Designing a minibinder against a bacterial peptidyl-prolyl cis-trans isomerase

This site on a bacterial peptidyl-prolyl cis-trans isomerase mixes hydrophobic side chains with charged residues and exposed backbone. A binder must cover the greasy surface while compensating the polar groups for the water it displaces.

Target sequence: MRKAIQAACGVLAVMIGAACAEGEPEVMTTDSGLEYQMLREGDGASPTMNDEVVVHYRGTLTDGSQFDASYDRGEPNTFPVDGVIPGFGEALQLMSVGGHIRVTIPSELAYGEEGAGEVIGPNETLIFEIELLEIIEGG

Starting binder, 66 residues: DKEEKYKIYKKFYKKYQRYFFFLFIKLLKKNPNNSSLIELIKKILNKIHRIIKKILKKIFKKWLKQ

Computed backbone of the complex, before any changes:
């Protein structure tokens, strides 16, 4: 009797633990080859390519080294959706206001063979976390 | 043909996006404070982007009509 209850509690704890451990959402892949996880769904509008957005973001290389983070500057940044690298812009358009995405951007949708500056080398895959705070509608 | 011209335009626009985004982030990293001057420069960069986008679209539309 007690062993069956303890086994049932263990199964419940595993199922509860699995629900809590689902902090890693399913990885989705778009037709362009962008990979993403929606860490938090937003409940507002989604930006279009003609909009500007206010975001917090963190960018890392695949080895985990950070090349930039708005969080470290203590303020979000405003970017035009069609004036960022293609993968970042695509990620924004998948989001709704209030959302939080983790996106893995292949080099073709990032800085390509040329790279960018000293930190982002040729053919680098970039990993971004983006929080969409606000949409400023274009035009 | 039109499809080939569109491919060339998209390739050129992608290069512009890379350049603009890199320079914007570089500015933000170099000047992390929130002074009035930095905020003005950010607004000017966004305005320049809108102007460049309009110009590139006009040039491309003319090119398609040839």
């Amino acid at each position: 009797m007690r062993k069956a209850i303890q086994a049932a509690c263990g199964v419940l704890a595993v199922m509860i633990g699995a629900a809590c451990a689902e902090g890693e959402p399913e990885v989705m892949t778009t037709d362009s080859g962008l990979e993403y996880q929606m860490l938090r769904e937003g409940d507002g509008a989604s930006p279009t390519m003609n909009d500007e957005v206010v975001v917090h973001y963190r960018g890392t290389l695949t080895d985990g080294s950070q090349f930039d983070a708005s969080y470290d500057r203590g303020e979000p940044n405003t970017f035009p959706v069609d004036g960022v690298i293609p993968g970042f812009g695509e990620a924004l358009q998948l989001m709704s206001v209030g959302g939080h995405i983790r996106v893995t951007i292949p080099s073709e949708l990032a800085y390509g063979e040329e790279g960018a500056g000293e930190v982002i080398g040729p053919n680098e895959t970039l990993i971004f976390e983006i929080e969409l705070l606000e949409i400023i509608e274009g035009g | 043909d039109k499809e080939e011209k569109y491919k060339i335009y998209k390739k050129f626009y992608k290069k512009y996006q890379r350049y603009f985004f890199f320079l914007f982030i570089k500015l933000l990293k170099k000047n992390p404070n929130n002074s009035s001057l930095i905020e003005l420069i950010k607004k000017i960069l966004n305005k320049i982007h809108r102007i460049i986008k309009k110009i590139l679209k006009k040039i491309f539309k003319k090119w398609l009509k040839q």

The binder's first helix lay across target Phe79, Val84, Ile85 and Tyr111, while its second ran past target Glu75, Pro80 and Asp82. Each trial made one or two swaps in the incumbent, the best design so far, and was compared with it. All structures and outcomes were computed, and none was confirmed by experiment.

Trial 1 combined K15L and R18P, and predicted binding was greatly reduced. Binder Arg18 had touched target Ala110 and Tyr111 and hydrogen-bonded to the backbone of target Glu108 and Ala110, whereas binder Lys15 only grazed target Glu114. The variant could not be placed reliably. Proline, which disrupts helices, was the likelier culprit, though neither swap was tested alone.

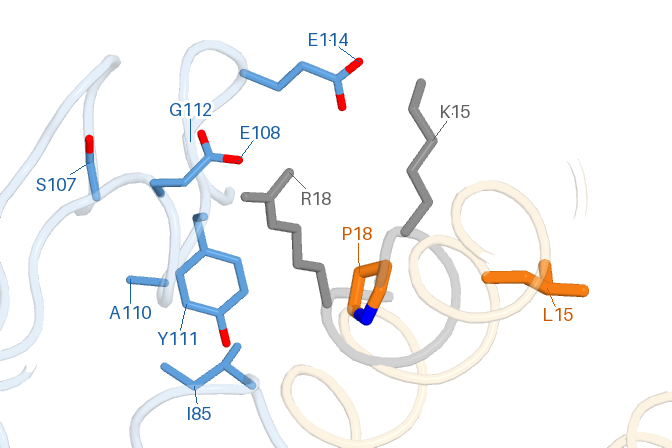
R18P and K15L overlaid on the earlier pose near target Glu108, Ala110, Tyr111 and Glu114, with old side chains gray, new ones orange and target residues blue. Throughout, dashed lines are the polar contacts of just the one model drawn; a bond that most other predictions lack is treated as absent in the text.

In trial 2, Y6K and I55K were predicted to be tolerated. Neither position made a lasting target contact before or after, which probably explains the indifference. Binder Lys42 traded its salt bridge with target Glu75 for a hydrogen bond to the backbone of target Pro76. The starting design remained the incumbent.

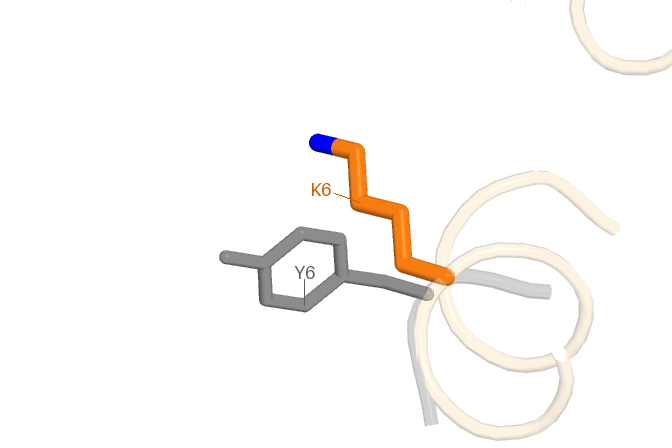
Y6K, with no target residue close enough to draw.

With F21Y and K53S, trial 3 underperformed badly in silico. Binder Phe21 had nestled among target Phe79, Val84, Ile85 and Phe88, and binder Lys53 had formed a salt bridge with target Asp82. No dependable binding arrangement emerged. Burying a hydroxyl among hydrophobic residues, losing the charge pair, or both could have been responsible.

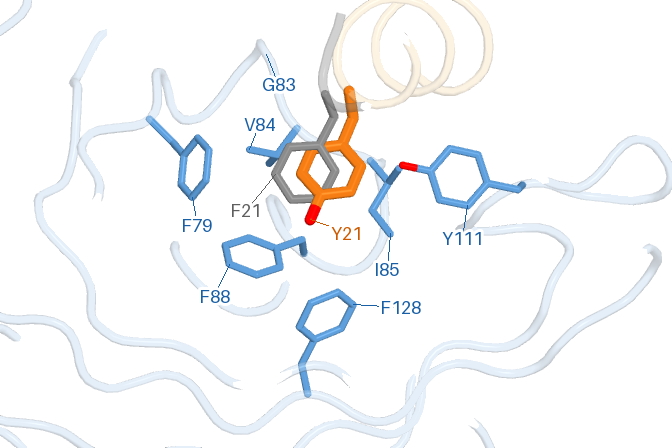
F21Y among target Phe79, Val84, Ile85, Phe88 and Phe128.

Trial 4 introduced L28Q and K42Q, and the modelled interaction got stronger. Binder Leu28 had rested against target Arg73, Asn77 and Phe79; glutamine kept the arginine contact and hydrogen-bonded to the asparagine. Binder position 42 exchanged its salt bridge with target Glu75 for hydrogen bonds to target Asn77 and the backbone of target Thr78. Amides both donate and accept hydrogen bonds, which may suit this polar edge, although neither swap can be credited separately. Both were carried forward in the new incumbent.

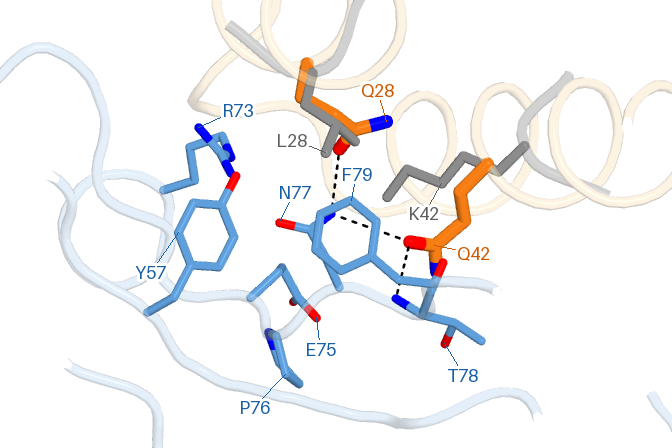
L28Q and K42Q beside target Arg73, Glu75, Asn77 and Thr78.

R18K, in trial 5, was predicted to weaken binding sharply. Lysine still touched target Tyr111 but lost arginine's hydrogen bonds to the backbone of target Glu108 and Ala110. Since the charge was unchanged, arginine's reach and its fan of hydrogen-bond donors were probably what mattered.

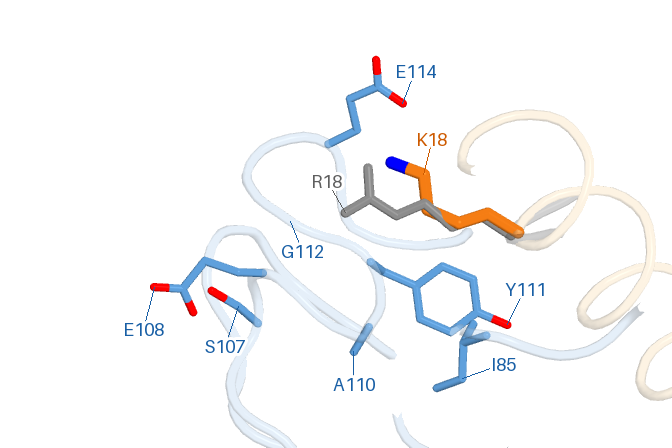
R18K near target Glu108, Ala110 and Tyr111.

Trial 6 paired F20N with K29D and reduced predicted binding. Binder Phe20 had covered target Pro80 and Gly83; asparagine instead hydrogen-bonded to that glycine's backbone. Binder Lys29 had bonded to the backbone of target Phe67 and leaned on target Asp68, while aspartate held no contact. Lost nonpolar coverage and repulsion between the aspartates are both plausible causes.

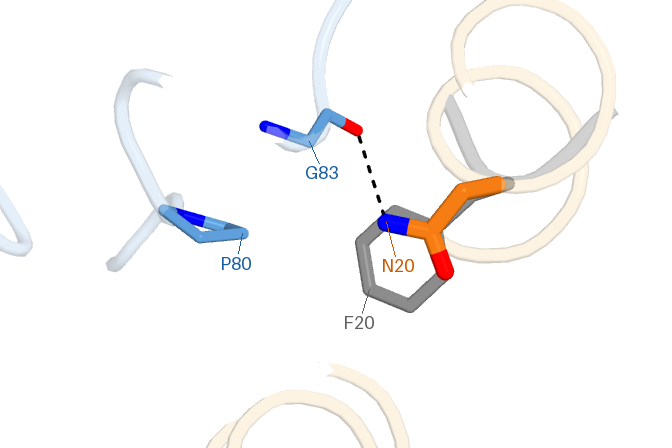
F20N beside target Pro80 and Gly83.

In trial 7, N46I was predicted to be highly damaging. Binder Asn46 had hydrogen-bonded to the backbone of target Thr78. Isoleucine's side chain cannot do that, and it sat against target Glu52 instead. Giving up a hydrogen bond to place hydrocarbon beside a carboxylate was apparently a poor exchange.

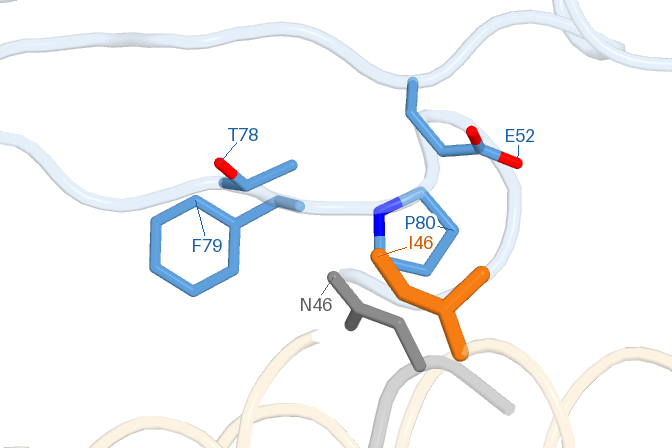
N46I near target Glu52, Thr78 and Pro80.

Trial 8 made K53G, and the modelled interaction became much weaker. The salt bridge from binder Lys53 to target Asp82 disappeared, and glycine offered no contact in its place. Glycine also tends to loosen helices, so the cost may have gone beyond the missing charge.

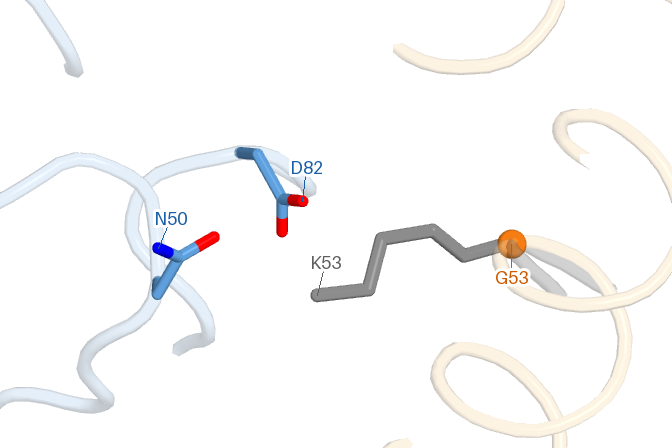
K53G with target Asn50 and Asp82.

The F22V swap of trial 9 underperformed by a wide margin in silico. Binder Phe22 had spanned target Tyr111, Ala116 and Gly117, with its backbone hydrogen-bonded to the tyrosine. Valine touched only the tyrosine and lacked that bond, suggesting that it was too short to cover this stretch of the target.

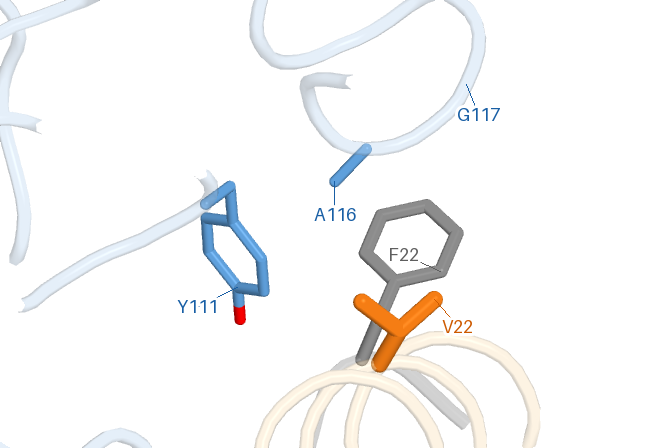
F22V beside target Tyr111, Ala116 and Gly117.

Trial 10 tested H49K, which severely reduced predicted binding. Binder His49 had lain against target Pro80 and hydrogen-bonded to target Asp82. Lysine might seem a natural partner for aspartate, yet the variant's placement was too uncertain to read its contacts. The compact ring may have supplied a fit that a flexible chain could not.

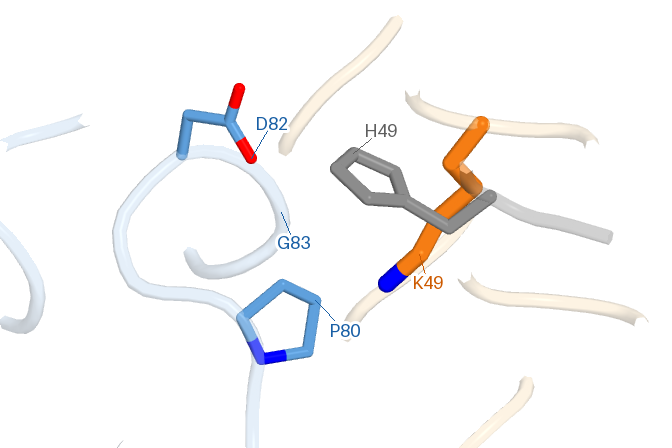
H49K near target Pro80, Asp82 and Gly83.

In trial 11, Y13F was predicted to weaken binding. Binder Tyr13 had hydrogen-bonded to the backbone of target Asp82, a residue that phenylalanine merely brushed. Because the two side chains differ only by a hydroxyl, that bond is the simplest explanation.

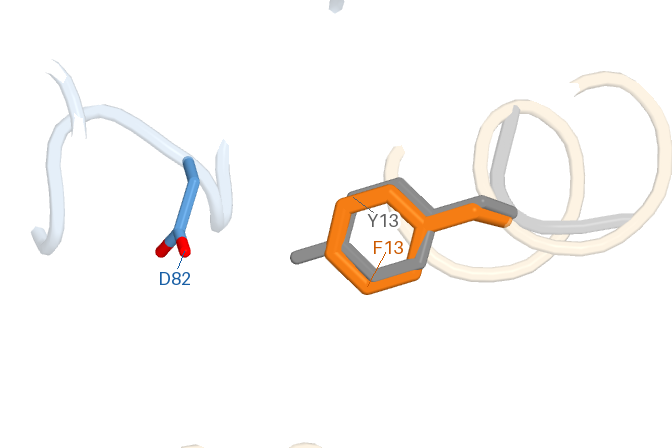
Y13F beside target Asp82.

F24V, in trial 12, made the modelled interaction far weaker. Binder Phe24 had bridged target Asn77 and Phe79, but valine reached only the latter. Binder Gln42 also lost its hydrogen bond to target Asn77, so the broad ring may have supported neighbouring polar contacts as well as covering surface.

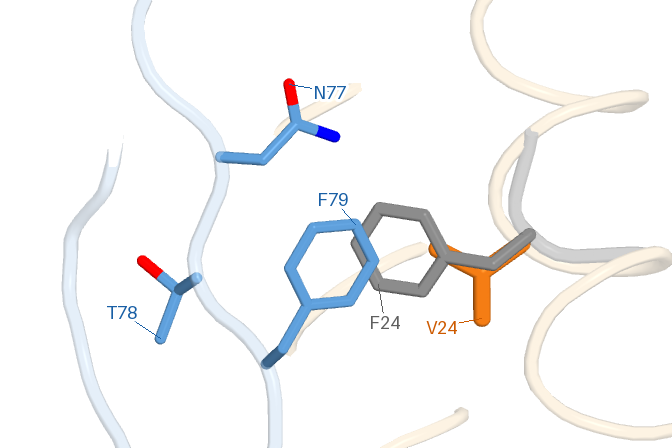
F24V near target Asn77, Thr78 and Phe79.

Trial 13 introduced I38R, and predicted binding improved. Binder Ile38 had simply rested against target Arg73. Arginine kept that contact, hydrogen-bonded to the same residue's backbone and formed a salt bridge with target Glu75. These gains seemingly outweighed bringing two positive charges together. The variant became the incumbent, carrying I38R alongside L28Q and K42Q.

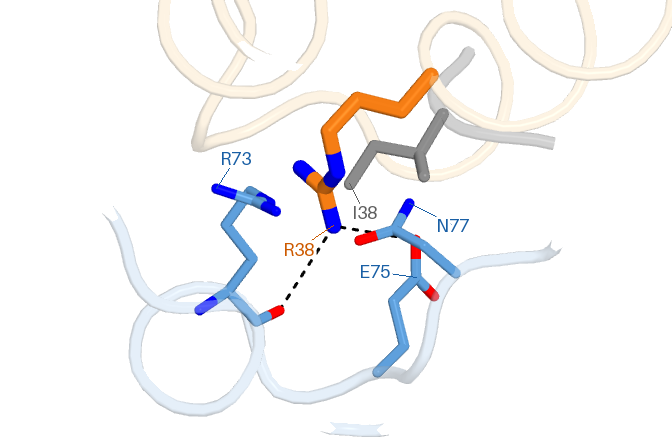
I38R with target Arg73, Glu75 and Asn77.

Combining F21V and F24H, trial 14 underperformed in silico. At binder position 21, valine kept target Val84 and touched target Tyr111, but lost the rest of the hydrophobic cluster. Binder His24 stayed against target Phe79 and traded contact with target Asn77 for a hydrogen bond to the backbone of target Thr78. An underfilled pocket is a reasonable inference, but the swaps' effects cannot be separated. The contacts do not clearly explain why this pair cost less than F24V had.

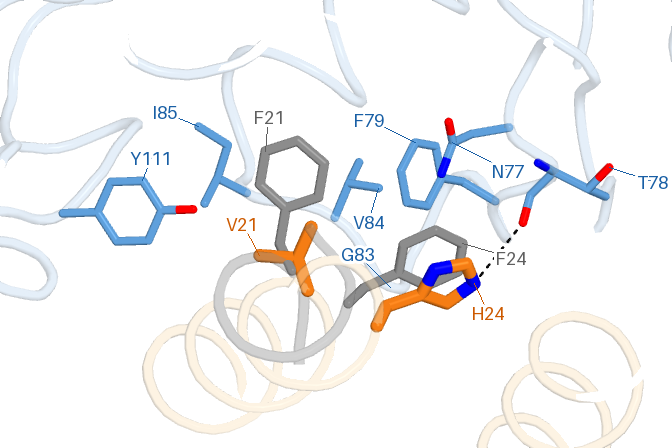
F21V and F24H among target Asn77, Thr78, Phe79, Val84 and Tyr111.

In trial 15, R38W and K53F were predicted to be very damaging. Tryptophan held none of binder Arg38's contacts with target Arg73 and Glu75. Binder Phe53 still touched target Asp82 but could not pair with its charge. Each swap removed a salt bridge, and either loss may have contributed.

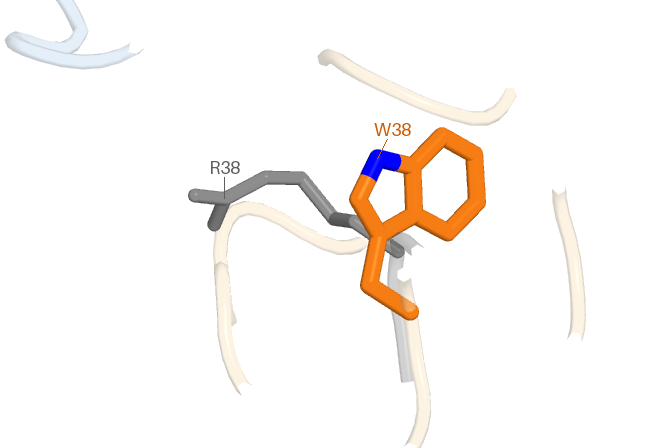
R38W, with the old binder laid onto the new pose and no target residue close enough to draw.

Trial 16 brought together F24R and S35M, and predicted binding was greatly reduced. Binder Arg24 kept contact with target Phe79 and bonded to the backbone of target Thr78, but lost target Asn77. Binder Met35 settled against target Glu75, which serine had only skimmed. Losing phenylalanine was the likelier cause, since every variant lacking it here underperformed, although methionine cannot be excluded.

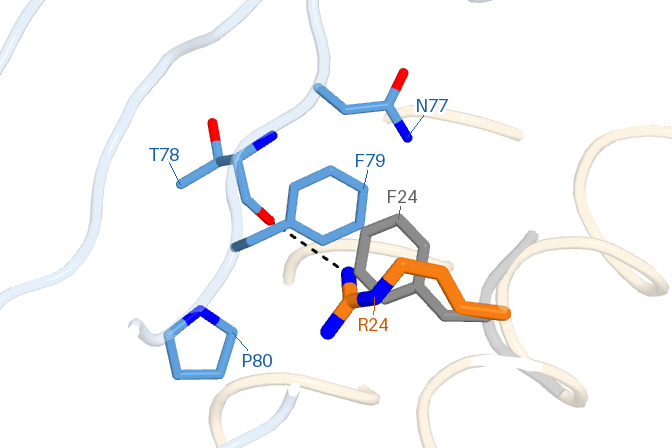
F24R near target Asn77, Thr78, Phe79 and Pro80.

The best design overall was the incumbent from trial 13, carrying L28Q, I38R and K42Q. It far outperformed the starting design in silico, and its interface was modelled with confidence.

Final sequence: DKEEKYKIYKKFYKKYQRYFFFLFIKLQKKNPNNSSLRELIQKILNKIHRIIKKILKKIFKKWLKQ

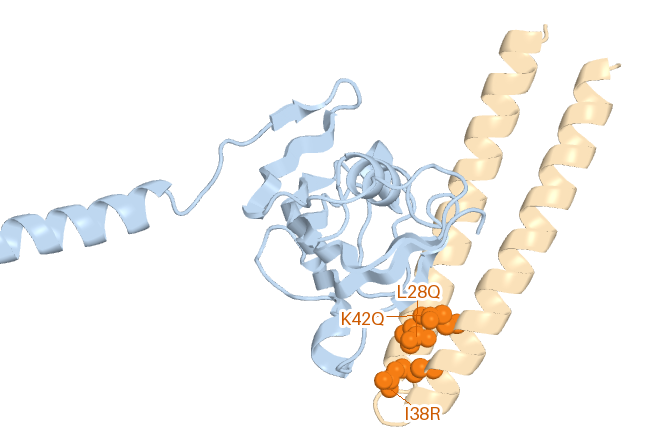
The whole final complex, with the target pale blue, the binder pale orange and the side chains from L28Q, I38R and K42Q as orange spheres.

Against this target, the predictions favor an aromatic core on the binder's first helix: Phe21 in the hydrophobic cluster around target Val84, Phe22 across target Tyr111 and the adjoining loop, Phe24 over target Asn77 and Phe79, and Phe20 on target Pro80. Single swaps support binder Phe22 and Phe24, while the case for the other two rests on paired swaps.

Around that core, they favor polar side chains with the right reach, often to the target's backbone. Binder Arg18 served target Glu108 and Ala110, binder Asn46 served target Thr78, and binder Tyr13, His49 and Lys53 converged on target Asp82. Along the polar edge from target Arg73 to Thr78, the preferred binder residues were Arg38 and the pair Gln28 and Gln42.

The predictions argue against shrinking the aromatic rings, stripping the hydrogen-bonding groups from these polar positions, or putting proline or glycine into the contacting helices. Preserving charge is not enough either, since lysine substituted poorly for both binder Arg18 and binder His49.